The target was an acyltransferase from Enterobacterales, with the sequence: MIVVLMTLLFYQENTLKNNIHIAAFCNLSAGECSILFEDFSGLAYGCHVFTGSDDYSGRTMTNPTIPLKYKNLKEKNIIIGKHAIIGTNSIIMPGVTIAEGTAVGVLSMVTKSTKPWGIYFGNPAKRIKERKKIY

The starting binder was a 118-residue nanobody (VHH): EVQLVESGGGLVQPGGSLRLSCAASGYSLSYLFMGWYRQAPGKGREFVAAITDGGGTNYADSVKGRFTISRDNSKNTVYLQMNSLRAEDTAVYYCAAGSLYDFSALYWGQGTQVTVSS

A model of the two together, with the target as the first chain:
């Protein structure tokens, strides 16, 4: 069972007051895990953030109506770190921590956690440039 | 506004070479990171290669060792040198750019056809 929960987008505390920006057409699939947005983080248009991913490699069943014993479901929390920016149409996979100051370029798939203050681009995304701290 | 124009596509035999160009206008290449994507008939668009203003690169595994992305800032142009071409490289090749200063911005070229056939 995958449950999409959008409560992280509407923090009543300081996170909502600290300029979290999520542009239109983003898909946030939290399931029973969480997606945490730290201060000044955001998603550009059409990003996908998934805390769960079915195993498609072995022809396992992937339909959400199928009992868990027939699936190889991978579920892990995601953190979008302080000052992180995720470019248009990018994908963040389960269990990824987007480190502080990370920028992910457009059309990228992030499959591994990033290190701080880098620019990542491609599929799979790789660190291709250092990002200047401007805050 | 940023415009991207690809050129250099064509028909080539397996094992042959082509060089694609992507000329940018309306913005300096020094503020962009550039990528090549391709779409074969009946398939989704797939990442090929990327280059940043500083020369850092990323390649899809399927093209590593055969394709080289490069840039010439004086011509505001990015190149894709494609060697050892295979039938599975047949696709429309698109140049894409993102802004280093506005990660919501995404620009596409109109595409150039590459056909690898015996």
């Amino acid at each position: 069972m995958i449950v999409v929960l959008m409560t992280l987008l509407f923090y009543q505390e300081n996170t909502l007051k600290n300029n979290i920006h999520i542009a239109a057409f983003c898909n946030l699939s939290a399931g029973e895990c969480s997606i945490l947005f730290e201060d000044f983080s955001g998603l550009a248009y059409g990003c996908h953030v998934f805390t769960g991913s079915d195993d498609y490699s072995g022809r396992t069943m992937t339909n959400p109506t199928i009992p868990l014993k027939y699936k190889n479901l991978k579920e892990k929390n995601i953190i979008i770190g302080k000052h992180a920016i995720i470019g248009t149409n990018s994908i963040i996979m389960p269990g990824v921590t987007i480190a502080e100051g990370t920028a992910v370029g457009v059309l990228s798939m992030v499959t591994k956690s990033t290190k701080p203050w880098g620019i990542y681009f491609g599929n799979p995304a790789k660190r291709i440039k250092e990002r200047k701290k401007i805050y | 506004e940023v415009q991207l124009v690809e050129s250099g596509g064509g028909l080539v035999q397996p094992g042959g070479s082509l060089r694609l160009s992507c000329a940018a206008s309306g913005y300096s290449l020094s503020y962009l990171f550039m990528g090549w994507y391709r779409q074969a008939p009946g398939k989704g668009r797939e990442f090929v290669a990327a280059i940043t203003d500083g020369g850092g690169t990323n390649y899809a595994d399927s093209v590593k060792g055969r394709f080289t992305i490069s840039r010439d800032n004086s011509k505001n142009t990015v190149y894709l040198q494609m060697n050892s071409l295979r039938a599975e490289d047949t696709a429309v090749y698109y140049c894409a750019a993102g802004s280093l200063y506005d990660f919501s911005a995404l620009y596409w070229g109109q595409g150039t056809q590459v056909t690898v056939s015996s």

Residues were numbered sequentially along each chain, not by an antibody scheme. The target site comprised loop residues Ala44, Tyr45, Ile85, Gly87 to Asn89, Ala103 to Leu107 and Gly122 to Ala125, and strand residues Ile119, Phe121, Lys126, Ile128 and Lys129. The nanobody's CDR3 lay mainly against the loops, CDR2 ran along the target from Phe121 to Lys129, and CDR1 sat between them. In the framework, Tyr37 and Trp108 met target Leu107, and Phe47 met target Gly122 and Asn123.

All structures, and the effect of every sequence change, were computed predictions and not measurements. Each trial made one or two replacements in the parent sequence, the best nanobody up to that point, and was judged against it.

In trial 1, Ser104Thr + Leu106Thr had a strongly unfavorable predicted effect on binding. In the parent CDR3, Ser104 rested against target Tyr45 and hydrogen-bonded through its backbone to target Thr88, while Leu106 covered target Thr88, Val106 and Leu107. The variant could not be placed reliably. A shorter, more polar threonine may have covered the leucine's largely hydrophobic patch poorly, although neither replacement was tested alone.

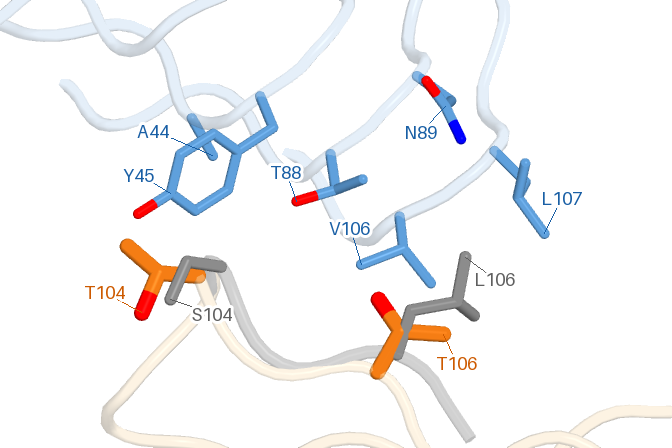
Ser104Thr + Leu106Thr near target Tyr45, Thr88, Val106 and Leu107, with old side chains gray, new ones orange and target residues blue. Each close-up shows one of several predicted models, with close polar atoms joined by dashes; the text counts only contacts that most of the models share.

In trial 2, the Thr52Asn + Asn58His variant was predicted to bind far worse than the parent sequence. In CDR2, Thr52 had contacted target Ile128, and Asn58 had hydrogen-bonded to the backbone of target Phe121 and Pro124 while lying against Lys126. No dependable binding mode emerged. A histidine ring may have been unable to reproduce the amide's bonding geometry, but either replacement could have been responsible.

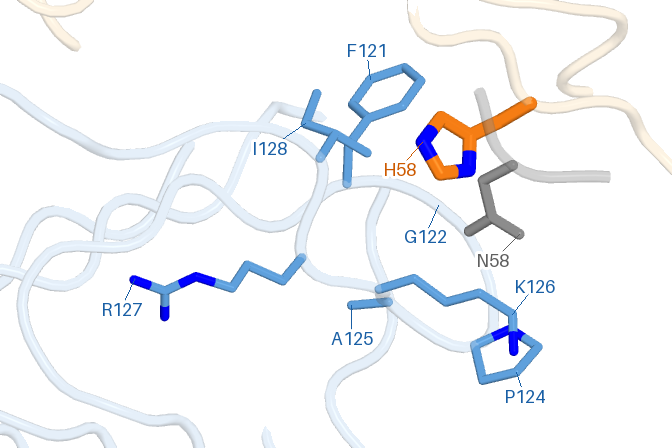
Asn58His beside target Phe121, Pro124 and Lys126.

When Phe33Tyr was introduced in trial 3, the modelled complex was much weaker. Phe33 of CDR1 had sat against target Gly105, Val106 and Phe121, and the tyrosine's contacts could not be established. The only addition was a hydroxyl, which suggested that this nonpolar spot lacked the room or the hydrogen-bond partner for it.

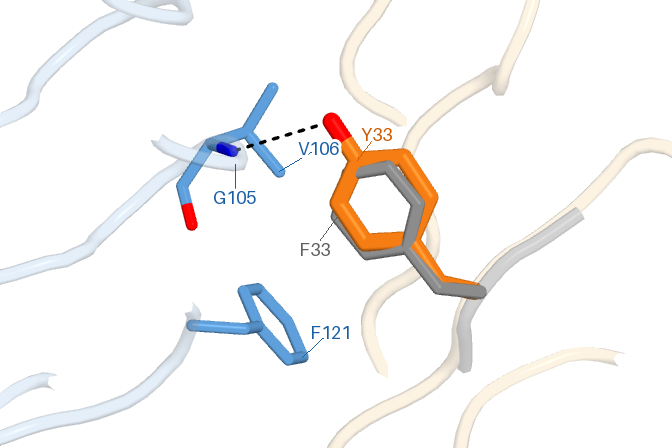
Phe33Tyr with target Gly105, Val106 and Phe121.

In trial 4, the computed effect of Gly35Phe + Leu100Tyr was highly unfavorable. Binder Gly35 had only grazed target Phe121, as binder Leu100 had target Ile119 and Lys129. The variant's position was uncertain, but a ring in place of glycine may have crowded the interface or the nanobody itself. Sparse contact does not necessarily mean free space.

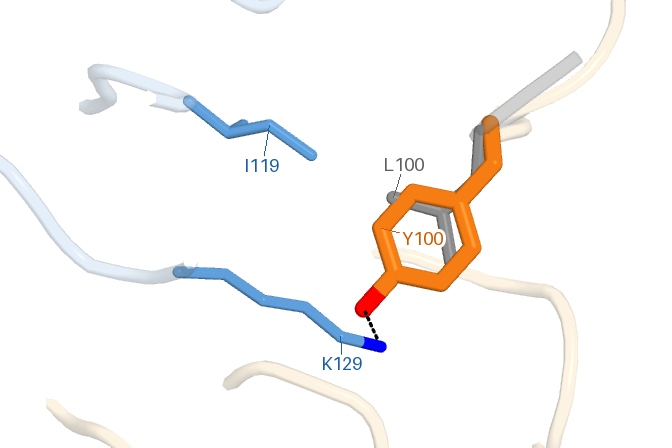
Leu100Tyr near target Ile119 and Lys129.

In trial 5, the Gly56Thr + Asn58Leu variant was expected to bind much worse than its parent. Binder Gly56 had made marginal contact with target Ile128. Leucine is close to asparagine in size but cannot form the side-chain hydrogen bonds that binder Asn58 made to the target backbone, which plausibly contributed to the loss of a well-defined complex.

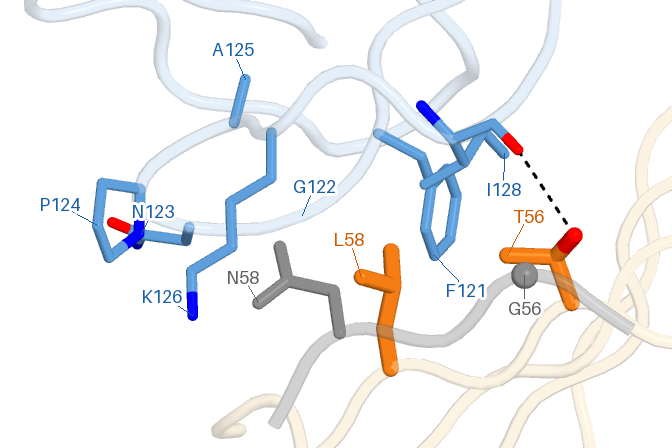
Gly56Thr + Asn58Leu with target Phe121, Pro124, Lys126 and Ile128.

With Thr52Phe + Thr57Ile in trial 6, the predicted complex was far weaker. Both CDR2 threonines had bordered target Ile128, Thr52 closely and Thr57 only faintly. Larger hydrophobic groups might seem suited to an isoleucine neighbor, yet no credible arrangement was found, perhaps because their bulk held CDR2 away from the target strand.

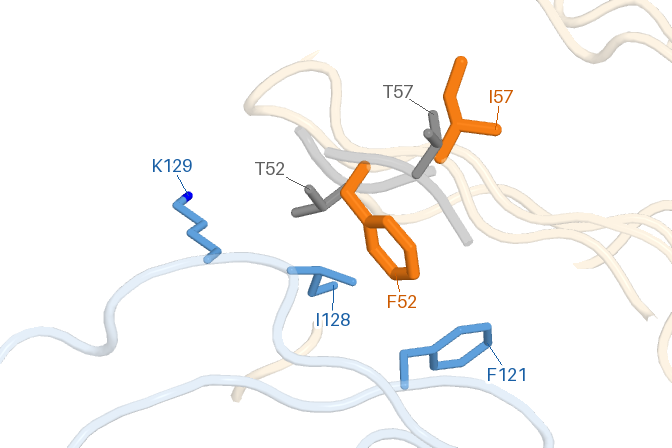
Thr52Phe + Thr57Ile near target Phe121, Ile128 and Lys129.

In trial 7, Ala96Arg + Phe103Pro was strongly unfavorable for predicted binding. Binder Phe103 had nestled among target Ile85, Gly87, Ala103, Val104 and Gly105 and shared a backbone-to-backbone hydrogen bond with target Thr88, while binder Ala96 had brushed target Leu107. Proline removed both the aromatic ring and the backbone NH, and arginine added a bulky charge near a nonpolar residue. Either could explain why the variant had no reliable placement.

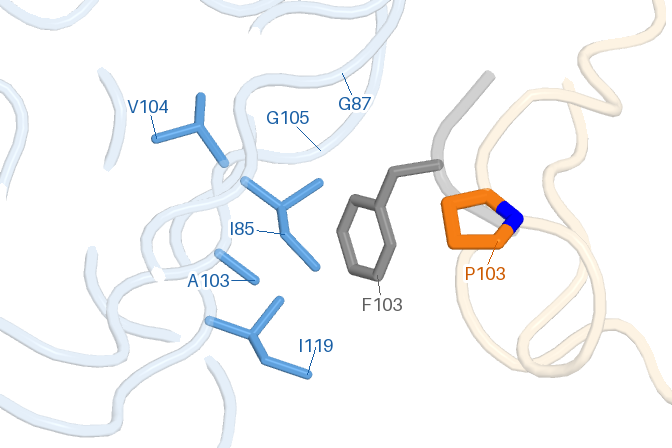
Phe103Pro laid onto the parent's pose, with target Ile85, Gly87, Ala103, Val104 and Gly105.

In trial 8, the Phe103Leu variant was computed to bind far worse than the parent sequence. The contacts of binder Phe103 gave way to an undefined interface. This single replacement suggested that hydrophobicity alone was insufficient, and that a flat ring better suited the surface around target Gly87 and Gly105, where no side chains shield the backbone.

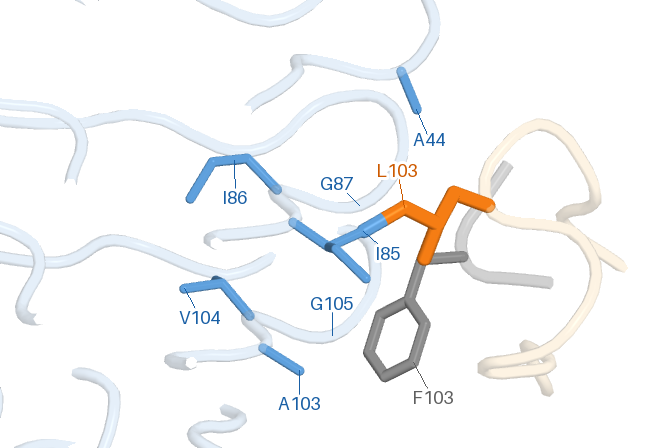
Phe103Leu among target Ile85, Gly87, Ala103, Val104 and Gly105.

Introducing Ala50Asp + Ala96Asp in trial 9 greatly weakened the modelled complex. Binder Ala50 had lain against target Phe121, and binder Ala96 at the edge of target Leu107. No new contacts could be assigned with confidence, but burying carboxylates beside these hydrophobic residues would probably have cost them their water without providing a countercharge.

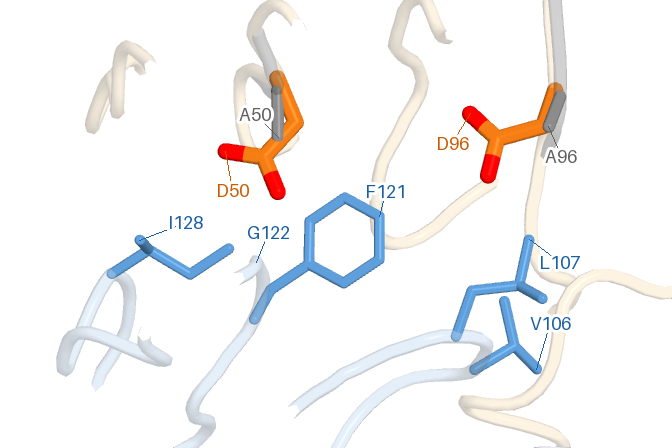
Ala50Asp + Ala96Asp superimposed on the parent's pose, near target Leu107 and Phe121.

In trial 10, the predicted effect of Gly56Pro + Ser104Asp was very unfavorable. The variant had no trustworthy orientation on the target. Proline may have distorted CDR2 near target Ile128, or aspartate may have been poorly tolerated against target Tyr45, and the paired change could not distinguish these possibilities.

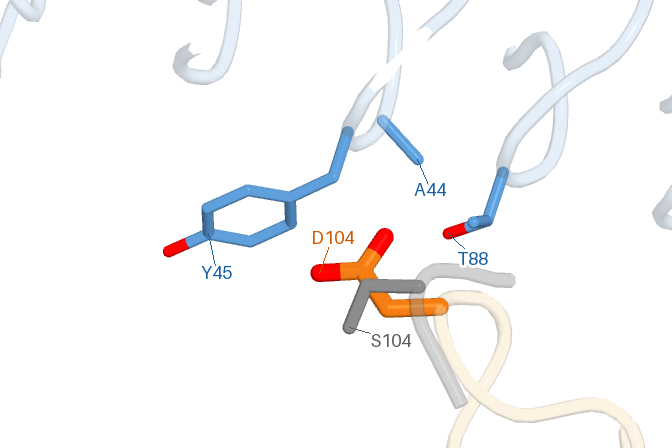
Ser104Asp beside target Ala44, Tyr45 and Thr88.

In trial 11, the Gly98Tyr + Leu100His variant was predicted to bind much worse than its parent. In CDR3, Gly98 had just reached target Val106, and Leu100 had skimmed target Ile119 and Lys129. These slight contacts did not explain so large a loss, and the variant's own contacts were unresolved.

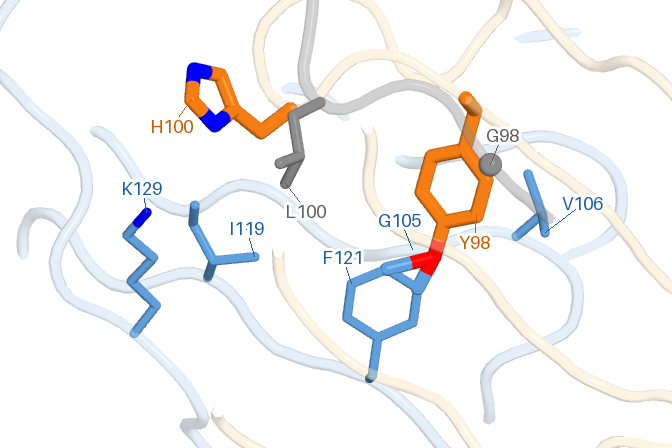
Gly98Tyr + Leu100His with target Val106, Ile119 and Lys129.

When Phe33Leu was introduced in trial 12, the modelled complex was tighter. Binder Leu33 kept the contact with target Phe121 but gave up those with Gly105 and Val106, so the gain did not come from touching more residues at this position. Taken with the tyrosine result, this suggested a confined nonpolar space that a smaller side chain fitted more easily. The variant became the parent sequence.

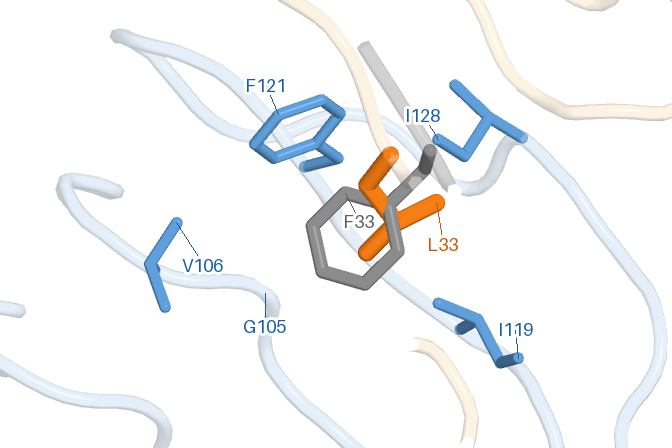
Phe33Leu with target Gly105, Val106 and Phe121.

In trial 13, Gly35Ile + Asn58Thr had a strongly unfavorable computed effect on the new parent. Binder Gly35 had no persistent target contact in that parent, and the variant could not be positioned convincingly. Threonine may have been too short to reach the target backbone at Phe121 and Pro124 as binder Asn58 did, although the added bulk of isoleucine could also have mattered.

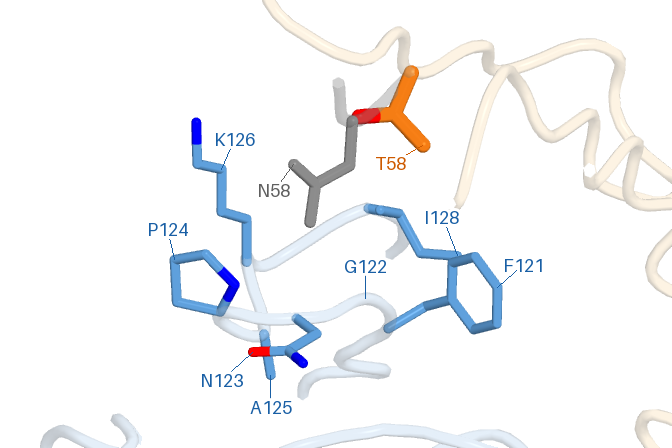
Asn58Thr beside target Phe121, Pro124 and Lys126.

In trial 14, the Thr52Ser + Gly54Asp variant was expected to bind better than the parent sequence. Binder Ser52 retained the packing against target Ile128 and added a hydrogen bond to its backbone. Binder Asp54 formed a salt bridge with target Lys129, where glycine had made no lasting contact. Either new polar interaction could have supplied the gain, and both replacements were carried forward alongside Phe33Leu.

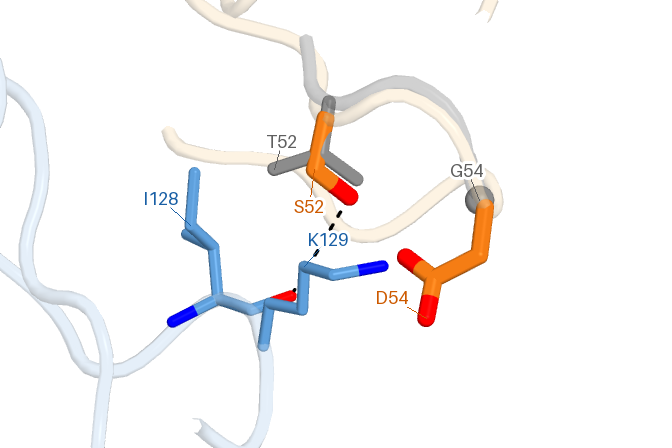
Thr52Ser + Gly54Asp with target Ile128 and Lys129.

With Thr57Asp + Phe103Val in trial 15, the predicted complex was weaker. Binder Val103 preserved the backbone hydrogen bond with target Thr88 and the contacts with Ile85 and Gly87, but no longer reached target Ala103, Val104 or Gly105. Binder position 57, previously peripheral, gained a hydrogen bond from its backbone to target Lys126. The lost ring packing probably outweighed that bond, and the parent sequence was retained.

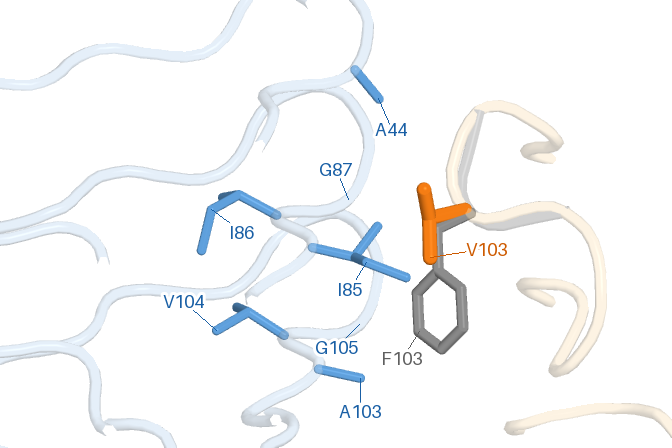
Phe103Val among target Ile85, Gly87, Ala103, Val104 and Gly105.

In trial 16, the predicted effect of Thr57Asp + Ser104Val was roughly null. Binder Asp57 only grazed target Lys126 and Ile128, as threonine had. Binder Val104 kept the contact with target Tyr45 and the bond to Thr88, which was made through the binder's backbone and needed no hydroxyl. Elsewhere, binder Ser52 lost its hydrogen bond, and binder Phe103 exchanged target Gly87 and Val104 for Ile119. Neither replacement was kept.

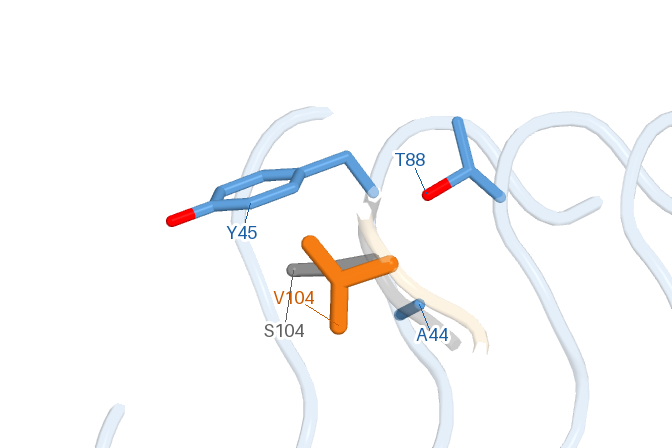
Ser104Val beside target Ala44, Tyr45 and Thr88.

The best design overall carried Phe33Leu + Thr52Ser + Gly54Asp. It was predicted to bind far better than the starting nanobody, with moderate confidence in the modelled interface. Its sequence was: EVQLVESGGGLVQPGGSLRLSCAASGYSLSYLLMGWYRQAPGKGREFVAAISDDGGTNYADSVKGRFTISRDNSKNTVYLQMNSLRAEDTAVYYCAAGSLYDFSALYWGQGTQVTVSS

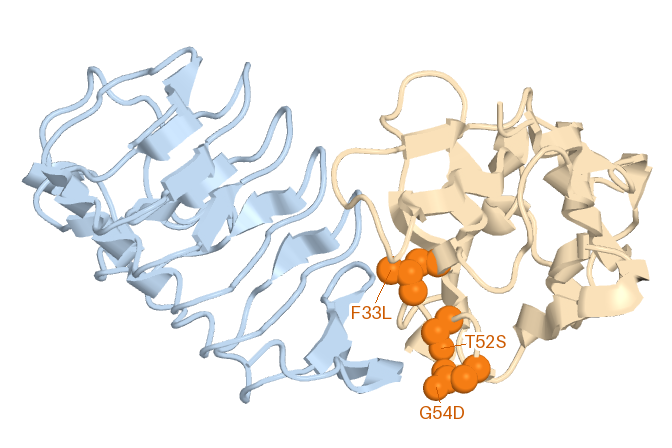
The final complex, with the target pale blue, the binder pale orange and the side chains of Leu33, Ser52 and Asp54 as orange spheres.

Overall, the predictions favored a closely fitted hydrophobic center with specific polar contacts from CDR2. Binder position 103 was best served by phenylalanine, spread over target Ile85, Gly87 and Ala103 to Gly105, whereas position 33 preferred leucine to either aromatic residue against target Phe121. Binder Tyr37, Leu106 and Trp108 surrounded target Leu107, and binder Phe47 and Ala50 completed the nonpolar face. In CDR2, the favored combination was Asn58 and a small Ser52 bonding to the target backbone, with acidic Asp53 and Asp54 paired to target Lys129. Binder positions 57 and 104 tolerated aspartate and valine when introduced together.

The predictions most directly disfavored tyrosine at binder position 33 and leucine at 103. On the less specific evidence of paired replacements, they also argued against replacing binder Asn58 or Leu106, placing charge at 50 or 96, or adding bulk at 35, 52, 56 or 98.